# Editing a minibinder against an Acaryochloris PRC-barrel protein

The target was a PRC-barrel domain-containing protein from Acaryochloris.

Target sequence: MSTQEGALITYSSLLNRQVTNEAASERLGRVTQVWLNYQDHQVIGFTCRLGVLDNDPCTFPWDQIATLEAQRILVKTIPTPYQNVTTNLELERQIVVDTHITHEVWTSTGNFVGKISDCRIYPYSGMVMDYILTVRSLRRLTAQRFYLPPTSILSVGRGWMTVIDDFMQEIEPVSSELTLANFPTAELA

Starting binder: MVDDNVYRLVKEGNYYVLKDSDDEIVMMFNSLSKMLEFMKRLDIEVEEEDGKTYLTENGERFELIIE

A model of the two together, with the target as the first chain:
């Protein structure tokens, strides 16, 4: 639809981004956690911390993002108090990946095929376009990567995902140029 | 002896399990034909030569021991 919203970001690229309010008058911290709802395949929020001494981190729903920049996130008018925002997202945390995505991928008939290592996200809706399926190569320390659409995923548990048996018809190889653009984005953007 | 370029295909119950030389599971299927289809999607070819079986990936050959 909109080409401006079609610029995908990766889950991993969101970590450590600086967070400020929309007026840029207050630095709120850096992203330490990104919260993903695996039932709807949607990022629902993120947590930021000012530093090591911050025992009171801020958690924002995804719809509070005013602007996503390559190196920072600007949030809309901050609801008062921050604790109210945190409380809502804590009720949903049990289905969220904390710092990275690592799920074994099994077919519905019990075949093991690989692992999830990241995902691509529509930046303003938070919807997951696809997950990155990493399939082990025979050559040591190498892997093949594929985009796996959420429609191929039947269920998600702790450390595992179940996919349809015909998943091979749904996956597309990850190109190396797209991989570079998706990971060290701060240096390229 | 056995080195890092040797793989083993083991039948465990109703499953075919492809393992590397460190005994780590590479893939596991309940149907050999589905495993071979998945290998083909990954551009892994199965070849036989002089009574031995090989897996070929990007021109590199790996011995496959069928147990």
């Amino acid at each position: 639809m909109s080409t401006q919203e079609g610029a995908l970001i990766t889950y991993s690229s969101l970590l450590n981004r600086q967070v400020t309010n929309e007026a840029a008058s207050e630095r709120l911290g850096r992203v330490t956690q990104v919260w993903l709802n695996y039932q709807d395949h949607q990022v629902i929020g993120f947590t930021c911390r000012l530093g090591v001494l911050d025992n009171d981190p801020c958690t924002f729903p995804w719809d509070q993002i005013a602007t996503l920049e390559a190196q920072r996130i600007l949030v809309k008018t901050i609801p008062t108090p921050y604790q109210n925002v945190t409380t809502n997202l804590e009720l949903e945390r049990q289905i969220v990946v904390d710092t990275h995505i690592t799920h074994e991928v099994w077919t519905s008939t019990g075949n093991f095929v690989g692992k999830i290592s990241d995902c691509r996200i529509y930046p303003y809706s938070g919807m997951v376009m696809d997950y990155i399926l990493t399939v082990r190569s025979l050559r040591r320390l190498t892997a093949q990567r594929f985009y796996l659409p959420p429609t191929s995923i039947l269920s998600v548990g702790r450390g595992w995902m179940t996919v349809i048996d015909d998943f091979m018809q749904e996956i597309e190889p990850v190109s190396s140029e797209l991989t570079l653009a998706n990971f060290p984005t701060a240096e390229l953007a | 002896m056995v080195d890092d370029n040797v793989y083993r295909l083991v039948k465990e119950g109703n499953y075919y399990v492809l393992k590397d030389s460190d005994d780590e599971i590479v893939m596991m299927f309940n149907s050999l034909s589905k495993m071979l289809e998945f290998m083909k999607r990954l551009d892994i070819e199965v070849e036989e030569e002089d009574g031995k079986t090989y897996l070929t990936e990007n021109g590199e050959r790996f011995e496959l021991i069928i147990e």

All structures and binding effects described here were computed, not measured.

## Step 1: Glu37Ala

Glu37Ala, in the binder's helix, made no difference to predicted binding. Glutamate had rested against the target's Met168, which alanine hardly reached, so that contact seemed dispensable. The starting design remained the template, the best design so far and the base for the next edit.

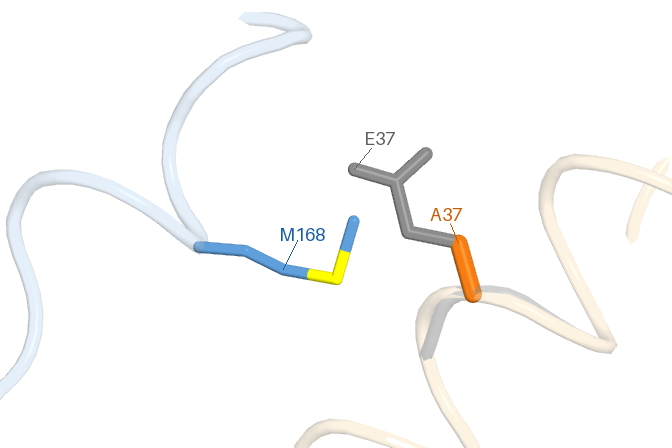
Glu37Ala beside Met168, with the old side chain in gray, the new one in orange and the target in blue. Here and below, any dashes link polar atoms that lie close in one sampled model; the text counts only contacts that most of the models share.

## Step 2: Asp4Glu

The loop edit Asp4Glu left predicted binding about level and was not kept. Aspartate had made no steady contact, and the longer glutamate only grazed the target's Arg140. The binder's Ser21 gained a hydrogen bond to that arginine, without evident benefit.

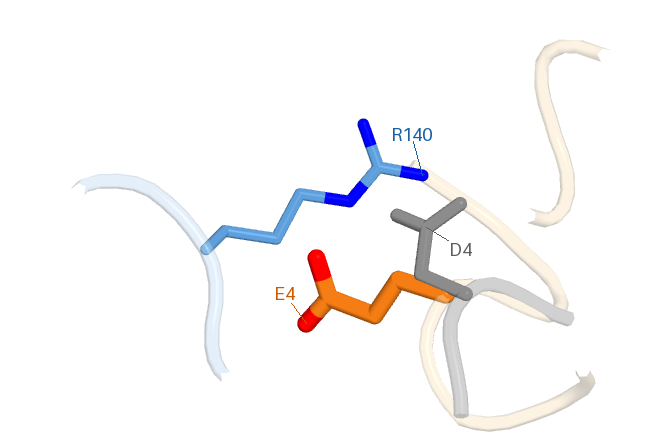
Asp4Glu and the target's Arg140.

## Step 3: Asn30Asp

Asn30Asp outperformed the template in silico and replaced it. This loop residue kept its backbone hydrogen bond to the target's Asn111 but lost its bond to the Thr109 backbone. The binder's Tyr15 now bonded there instead and packed against the target's Gly110, while Ser21 bonded to the target's Arg140. Aspartate normally cannot donate a hydrogen bond as asparagine can, so the benefit may have come from letting tyrosine take over.

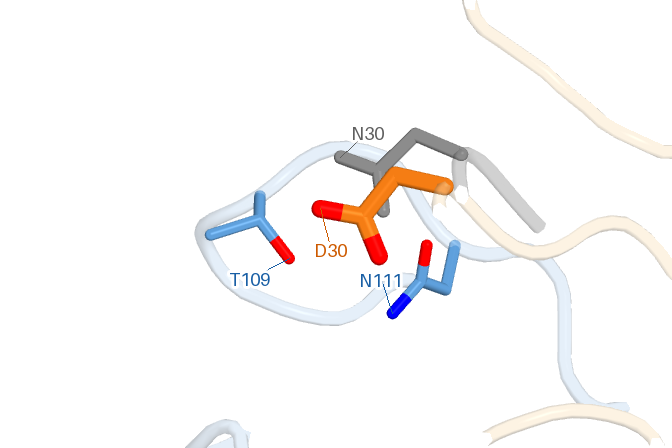
Asn30Asp with the target's Thr109 and Asn111.

## Step 4: Met28Gln, Phe38Gln, Glu57Asp and Glu60Leu

With Met28Gln, Phe38Gln, Glu57Asp and Glu60Leu, the binder was predicted to bind far more weakly, and the set was dropped. Phe38, in the helix, had covered the target's Val113, Val135, Phe167 and Met168; glutamine retained only Met168. The shorter Asp57 bonded to the target's Ser137 instead of the Leu138 and Arg139 backbone, and Leu60 could not keep the salt bridge to Arg139. Gln28 preserved methionine's contacts. Putting a polar group on a hydrophobic patch made Phe38Gln a plausible culprit, but it was not isolated.

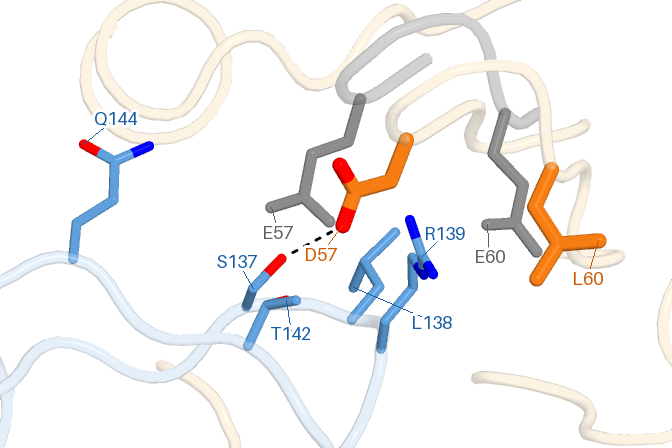
Glu57Asp and Glu60Leu near the target's Ser137, Leu138 and Arg139.

## Step 5: Met28Arg

Met28Arg, in the binder's third strand, performed about like the template in silico and was set aside. Arginine kept the packing on the target's Trp106 and the backbone pairing with Phe112. It traded packing on Phe112 for a hydrogen bond to the Gly110 backbone, apparently an even exchange.

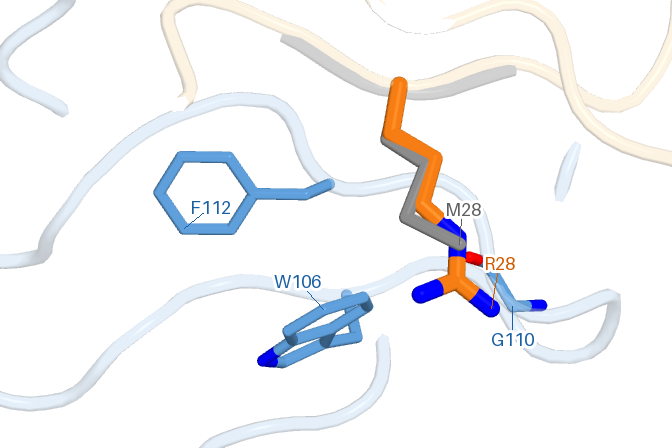
Met28Arg with the target's Trp106, Gly110 and Phe112.

## Step 6: Asp22Tyr

Asp22Tyr was expected neither to help nor to hurt, so the template stood. This loop position lost its salt bridge to the target's Arg140, which tyrosine merely brushed. The binder's Asp20 and Ser21 also lost their bonds to Arg140, suggesting that these polar links contributed little.

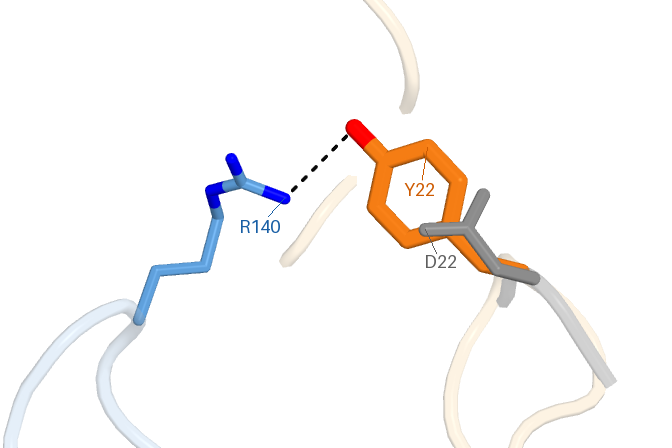
Asp22Tyr and the target's Arg140.

## Step 7: Asp22Asn, Glu37Lys, Leu42Met and Glu60Met

The combination of Asp22Asn, Glu37Lys, Leu42Met and Glu60Met underperformed in silico and was discarded. Asn22 and Met60 gave up salt bridges to the target's Arg140 and Arg139, respectively. In the helix, Lys37 still lay against the target's Met168, and Met42 preserved leucine's contacts. Removing acids and adding a lysine may have suited this arginine-bearing surface poorly, though no single edit could be blamed.

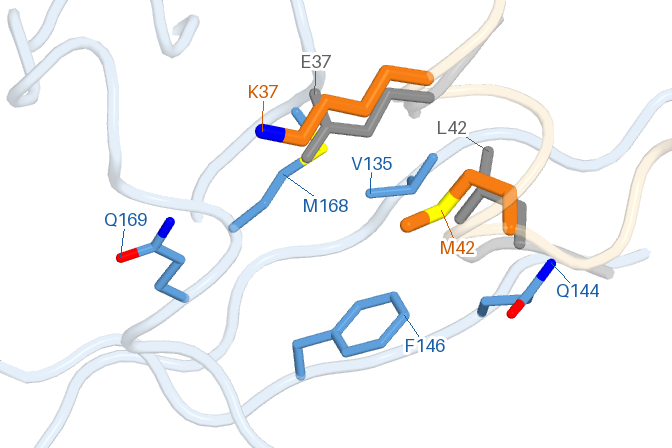
Leu42Met and Glu37Lys near the target's Val135, Gln144, Phe146 and Met168.

## Step 8: Met28Arg, Phe29Lys and Arg41Phe

Together, Met28Arg, Phe29Lys and Arg41Phe were expected to hurt binding, and none was retained. Arg28 behaved as in step 5. Next to it on the strand, Lys29 stayed against the target's Asn111, lost Met168 and bonded to the Phe112 backbone. In the helix, Phe41 exchanged arginine's hydrogen bond to the target's Ile171 backbone for packing on Phe146, Met168 and Ile171. These reasonable-looking contacts did not explain the decline.

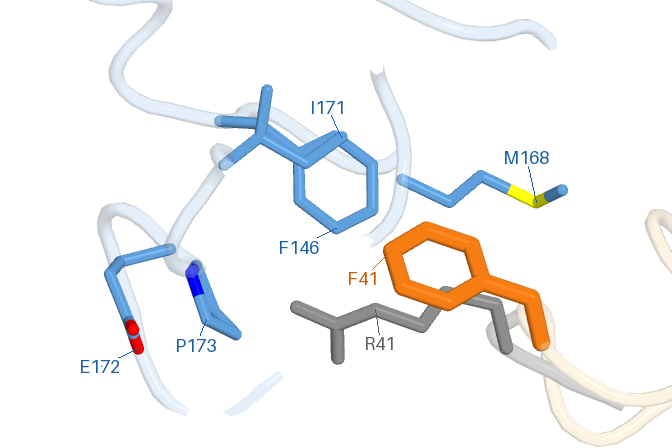
Arg41Phe near the target's Phe146, Met168 and Ile171.

## Step 9: Phe29Lys, Glu37Ala and Arg41Phe

Weaker binding was predicted for Phe29Lys, Glu37Ala and Arg41Phe, leaving the template unchanged. Lys29 and Phe41 repeated their step 8 contacts, while Ala37 largely withdrew from the target's Met168. The binder also lost the bond from Tyr15 to the target's Thr109 and the salt bridge from Glu60 to its Arg139. Since Glu37Ala alone had been neutral, suspicion fell on the shared pair in this background.

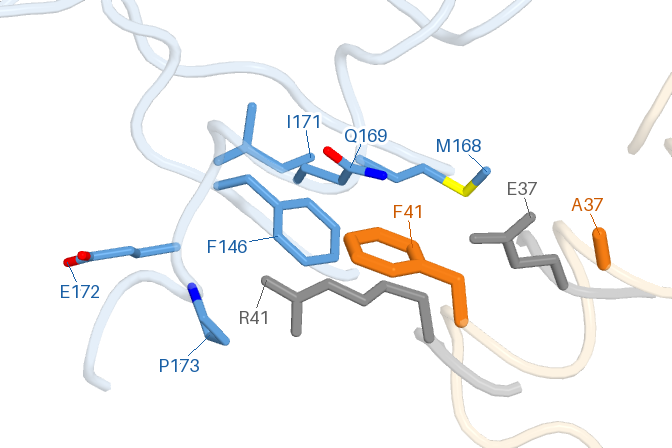
Arg41Phe and Glu37Ala near the target's Phe146, Met168 and Ile171.

## Step 10: Leu42Phe

Leu42Phe, in the helix, underperformed by a wide margin in silico and was dropped. Like leucine, phenylalanine packed on the target's Val135, Gln144 and Phe146, and it also reached Met168. However, the backbone hydrogen bond to Gln144 disappeared, as did more distant bonds from the binder's Tyr15, Asp20 and Ser21. The rigid ring may have shifted how the binder sat.

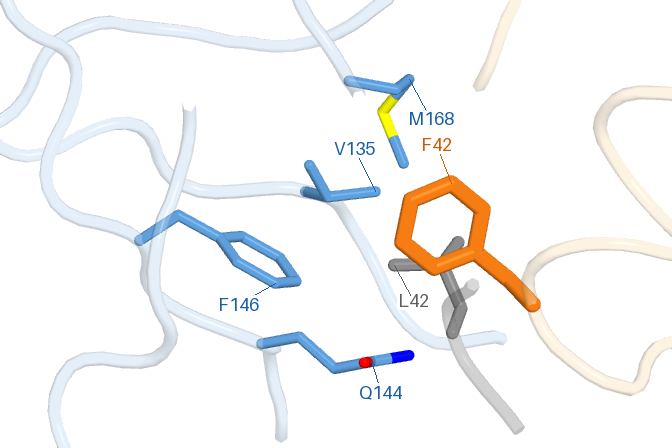
Leu42Phe with the target's Val135, Gln144, Phe146 and Met168.

## Step 11: Glu37Phe

The Glu37Phe variant was predicted to bind more weakly and was not adopted. The ring lay against the target's Met168, as glutamate had. The binder's Arg41 gained a bond to the Met168 backbone, but its Met28 lost contact with the target's Trp106. With alanine tolerated here, aromatic bulk seemed the likelier problem than the missing charge.

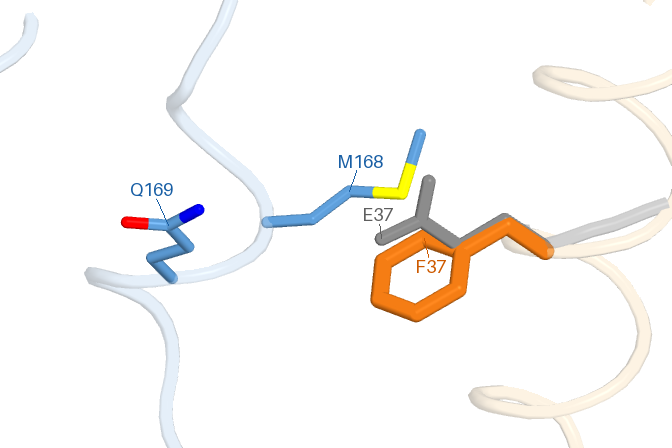
Glu37Phe beside the target's Met168 and Gln169.

## Step 12: Met1Asp, Asp22Tyr, Ile25Met and Met28Arg

Tighter binding was predicted for Met1Asp, Asp22Tyr, Ile25Met and Met28Arg, and this variant became the template. Position 1 made no steady contact before or after. Tyr22 packed against the target's Arg140 in place of the salt bridge, and Arg28 again bonded to the Gly110 backbone. In the loop before the third strand, Ile25 had only skimmed the target, whereas Met25 packed on its Trp106 and Phe112.

Flexible methionine suits aromatic surfaces and may have replaced the Phe112 packing that Arg28 gave up. Asp22Tyr and Met28Arg had each been neutral alone, but the gain could be credited only to the group.

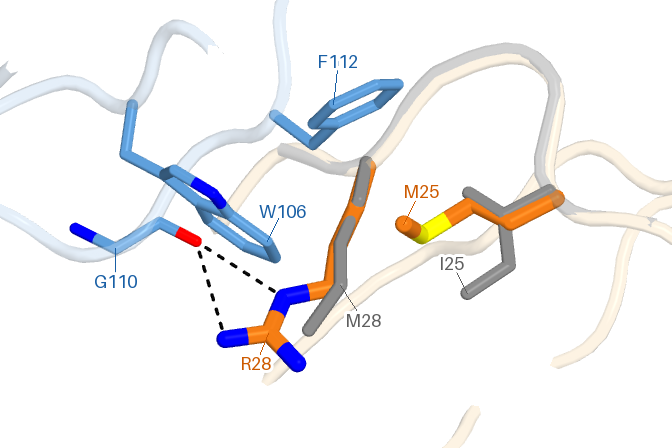
Met28Arg and Ile25Met with the target's Trp106, Gly110 and Phe112.

## Step 13: Phe29Thr

Phe29Thr was expected to hurt severely and was discarded. Phenylalanine had reached from the third strand to the target's Asn111 and Met168. The variant could not be placed reliably on the target, so its contacts were unknown. Short, branched threonine perhaps left too much space unfilled.

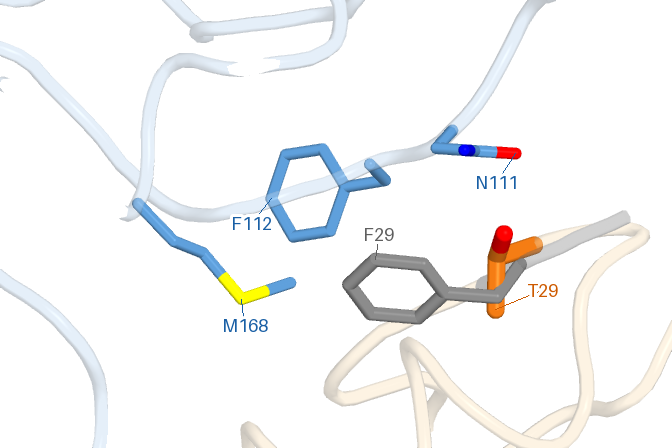
Phe29Thr laid onto the earlier design's pose, with the target's Asn111, Phe112 and Met168.

## Step 14: Glu24Ala, Glu37Ile, Ile44Met and Glu60Asp

Predicted binding held steady with Glu24Ala, Glu37Ile, Ile44Met and Glu60Asp, and the template stayed. Position 24 remained at the fringe of the target's Arg136. Ile37 still packed on the target's Met168, Met44 on Leu138, and Asp60 kept the salt bridge to Arg139. Preserving each contact's chemistry probably explained the tolerance.

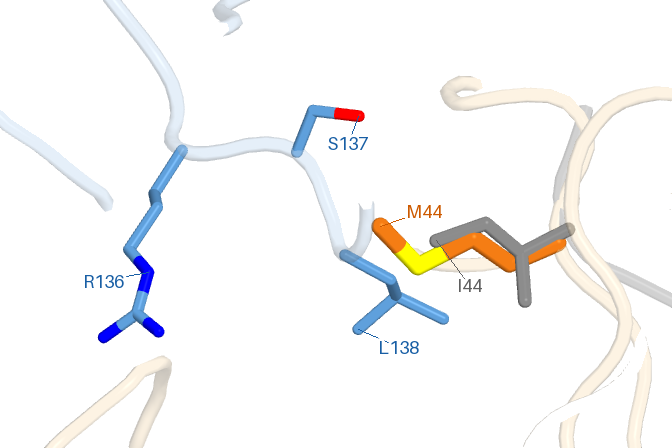
Ile44Met near the target's Arg136, Ser137 and Leu138.

## Step 15: Leu42His

Leu42His was predicted to bind much more weakly and was not kept. Histidine retained leucine's packing partners, but a side-chain hydrogen bond to the target's Gln144 replaced the backbone one. The binder's Phe29 and Glu37 both lost the target's Met168. As with phenylalanine, a flat ring seemed to fit poorly, and polarity beside the target's Val135 and Phe146 may have added a cost.

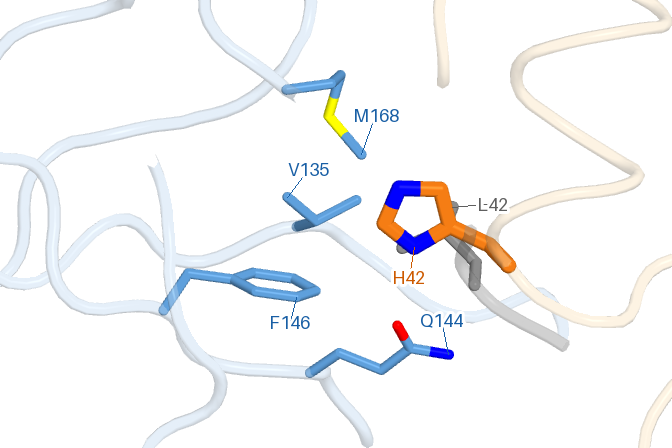
Leu42His with the target's Val135, Gln144, Phe146 and Met168.

## Step 16: Asp4Glu, Phe29Lys and Arg41Phe

Asp4Glu, Phe29Lys and Arg41Phe together outperformed the template in silico and were carried forward. Glu4 touched the target's Arg140 less than aspartate had. Lys29 again left the target's Met168 and bonded to the Phe112 backbone, while Phe41 covered Phe146, Met168 and Ile171. Unlike threonine, lysine had a long chain to lay against the target's Asn111.

The same pair had been part of the setbacks in steps 8 and 9, with the same contacts. Its effect apparently depended on Glu4 or the edits inherited from step 12, in a way the contacts did not reveal.

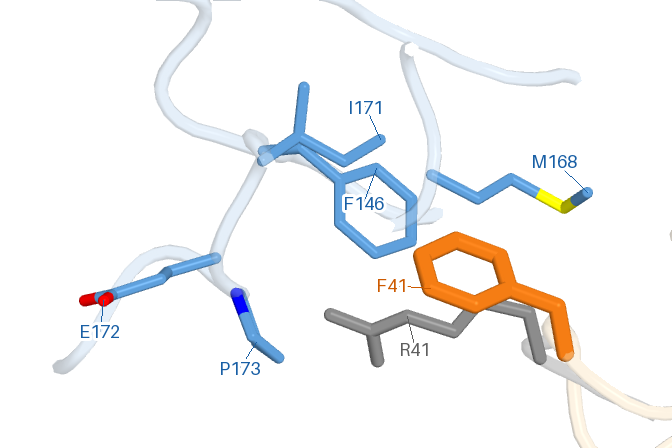
Arg41Phe with the target's Phe146, Met168 and Ile171.

## Step 17: Tyr22Asp, Glu24Asp, Phe41Met and Phe62Asp

The variant carrying Tyr22Asp, Glu24Asp, Phe41Met and Phe62Asp underperformed sharply in silico and was dropped. Asp22 scarcely reached the target's Arg140, Asp24 moved its salt bridge from Arg136 to Arg140, and Met41 kept phenylalanine's partners. In the binder's last strand, Phe62 had packed on the target's Leu138 and Arg139, but aspartate offered only a salt bridge to Arg139. Uncovering Leu138 was a plausible cause, though not tested alone.

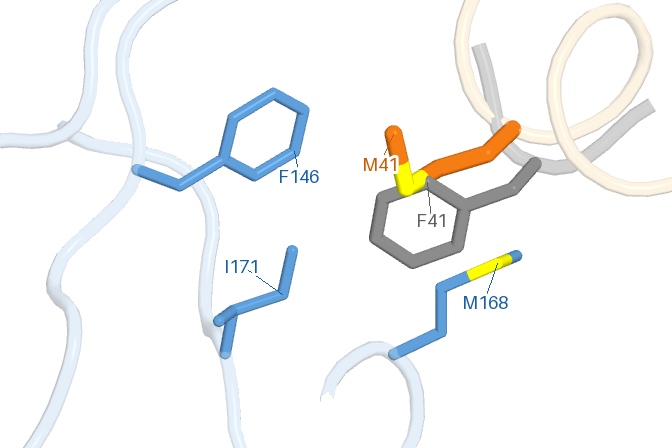
Phe41Met with the target's Phe146, Met168 and Ile171.

## The final design

The best design came from step 16. It carried Met1Asp, Asp4Glu, Asp22Tyr, Ile25Met, Met28Arg, Phe29Lys, Asn30Asp and Arg41Phe, and was predicted to bind far more tightly than the start, with a confidently modelled interface.

Final binder: DVDENVYRLVKEGNYYVLKDSYDEMVMRKDSLSKMLEFMKFLDIEVEEEDGKTYLTENGERFELIIE

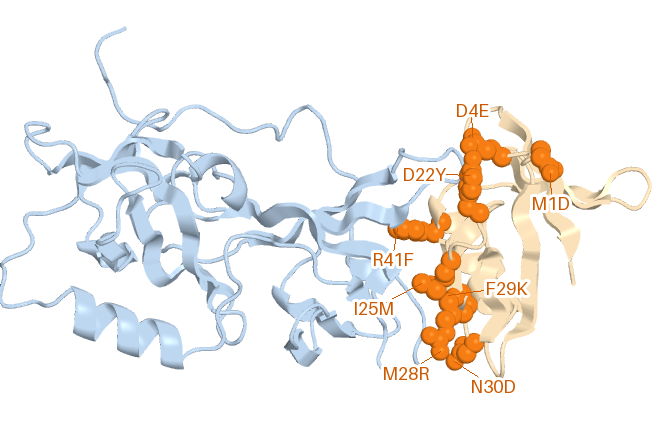
The final complex, with the target pale blue, the binder pale orange and side chains that differ from the start as orange spheres.

## What this target wants

The predictions favored hydrophobic cover from the binder's helix over the target's Val135, Phe146, Phe167, Met168 and Ile171. Phe38 and Leu42 supplied it, joined by Phe41 in the final background only. Position 42 did best as leucine, with its backbone bonded to the target's Gln144.

Along the target's Trp106 to Phe112 stretch, they favored backbone pairing through binder position 28, a long side chain at 29, and Asp30 with Tyr15 bonding to the target's Thr109. Met25 added packing as part of a successful group.

Around the target's Leu138, the favored designs kept nonpolar contacts from binder Tyr7, Ile44, Leu55 and Phe62, plus Glu57's bonds to the target backbone. Acids at binder positions 20 and 60 met the target's Arg136 and Arg139, while the salt bridge from position 22 was expendable.

The clearest things to avoid were rings at binder position 42, threonine at 29 and phenylalanine at 37. Polar replacements for Phe38 or Phe62 also looked risky, although that evidence came only from combined edits.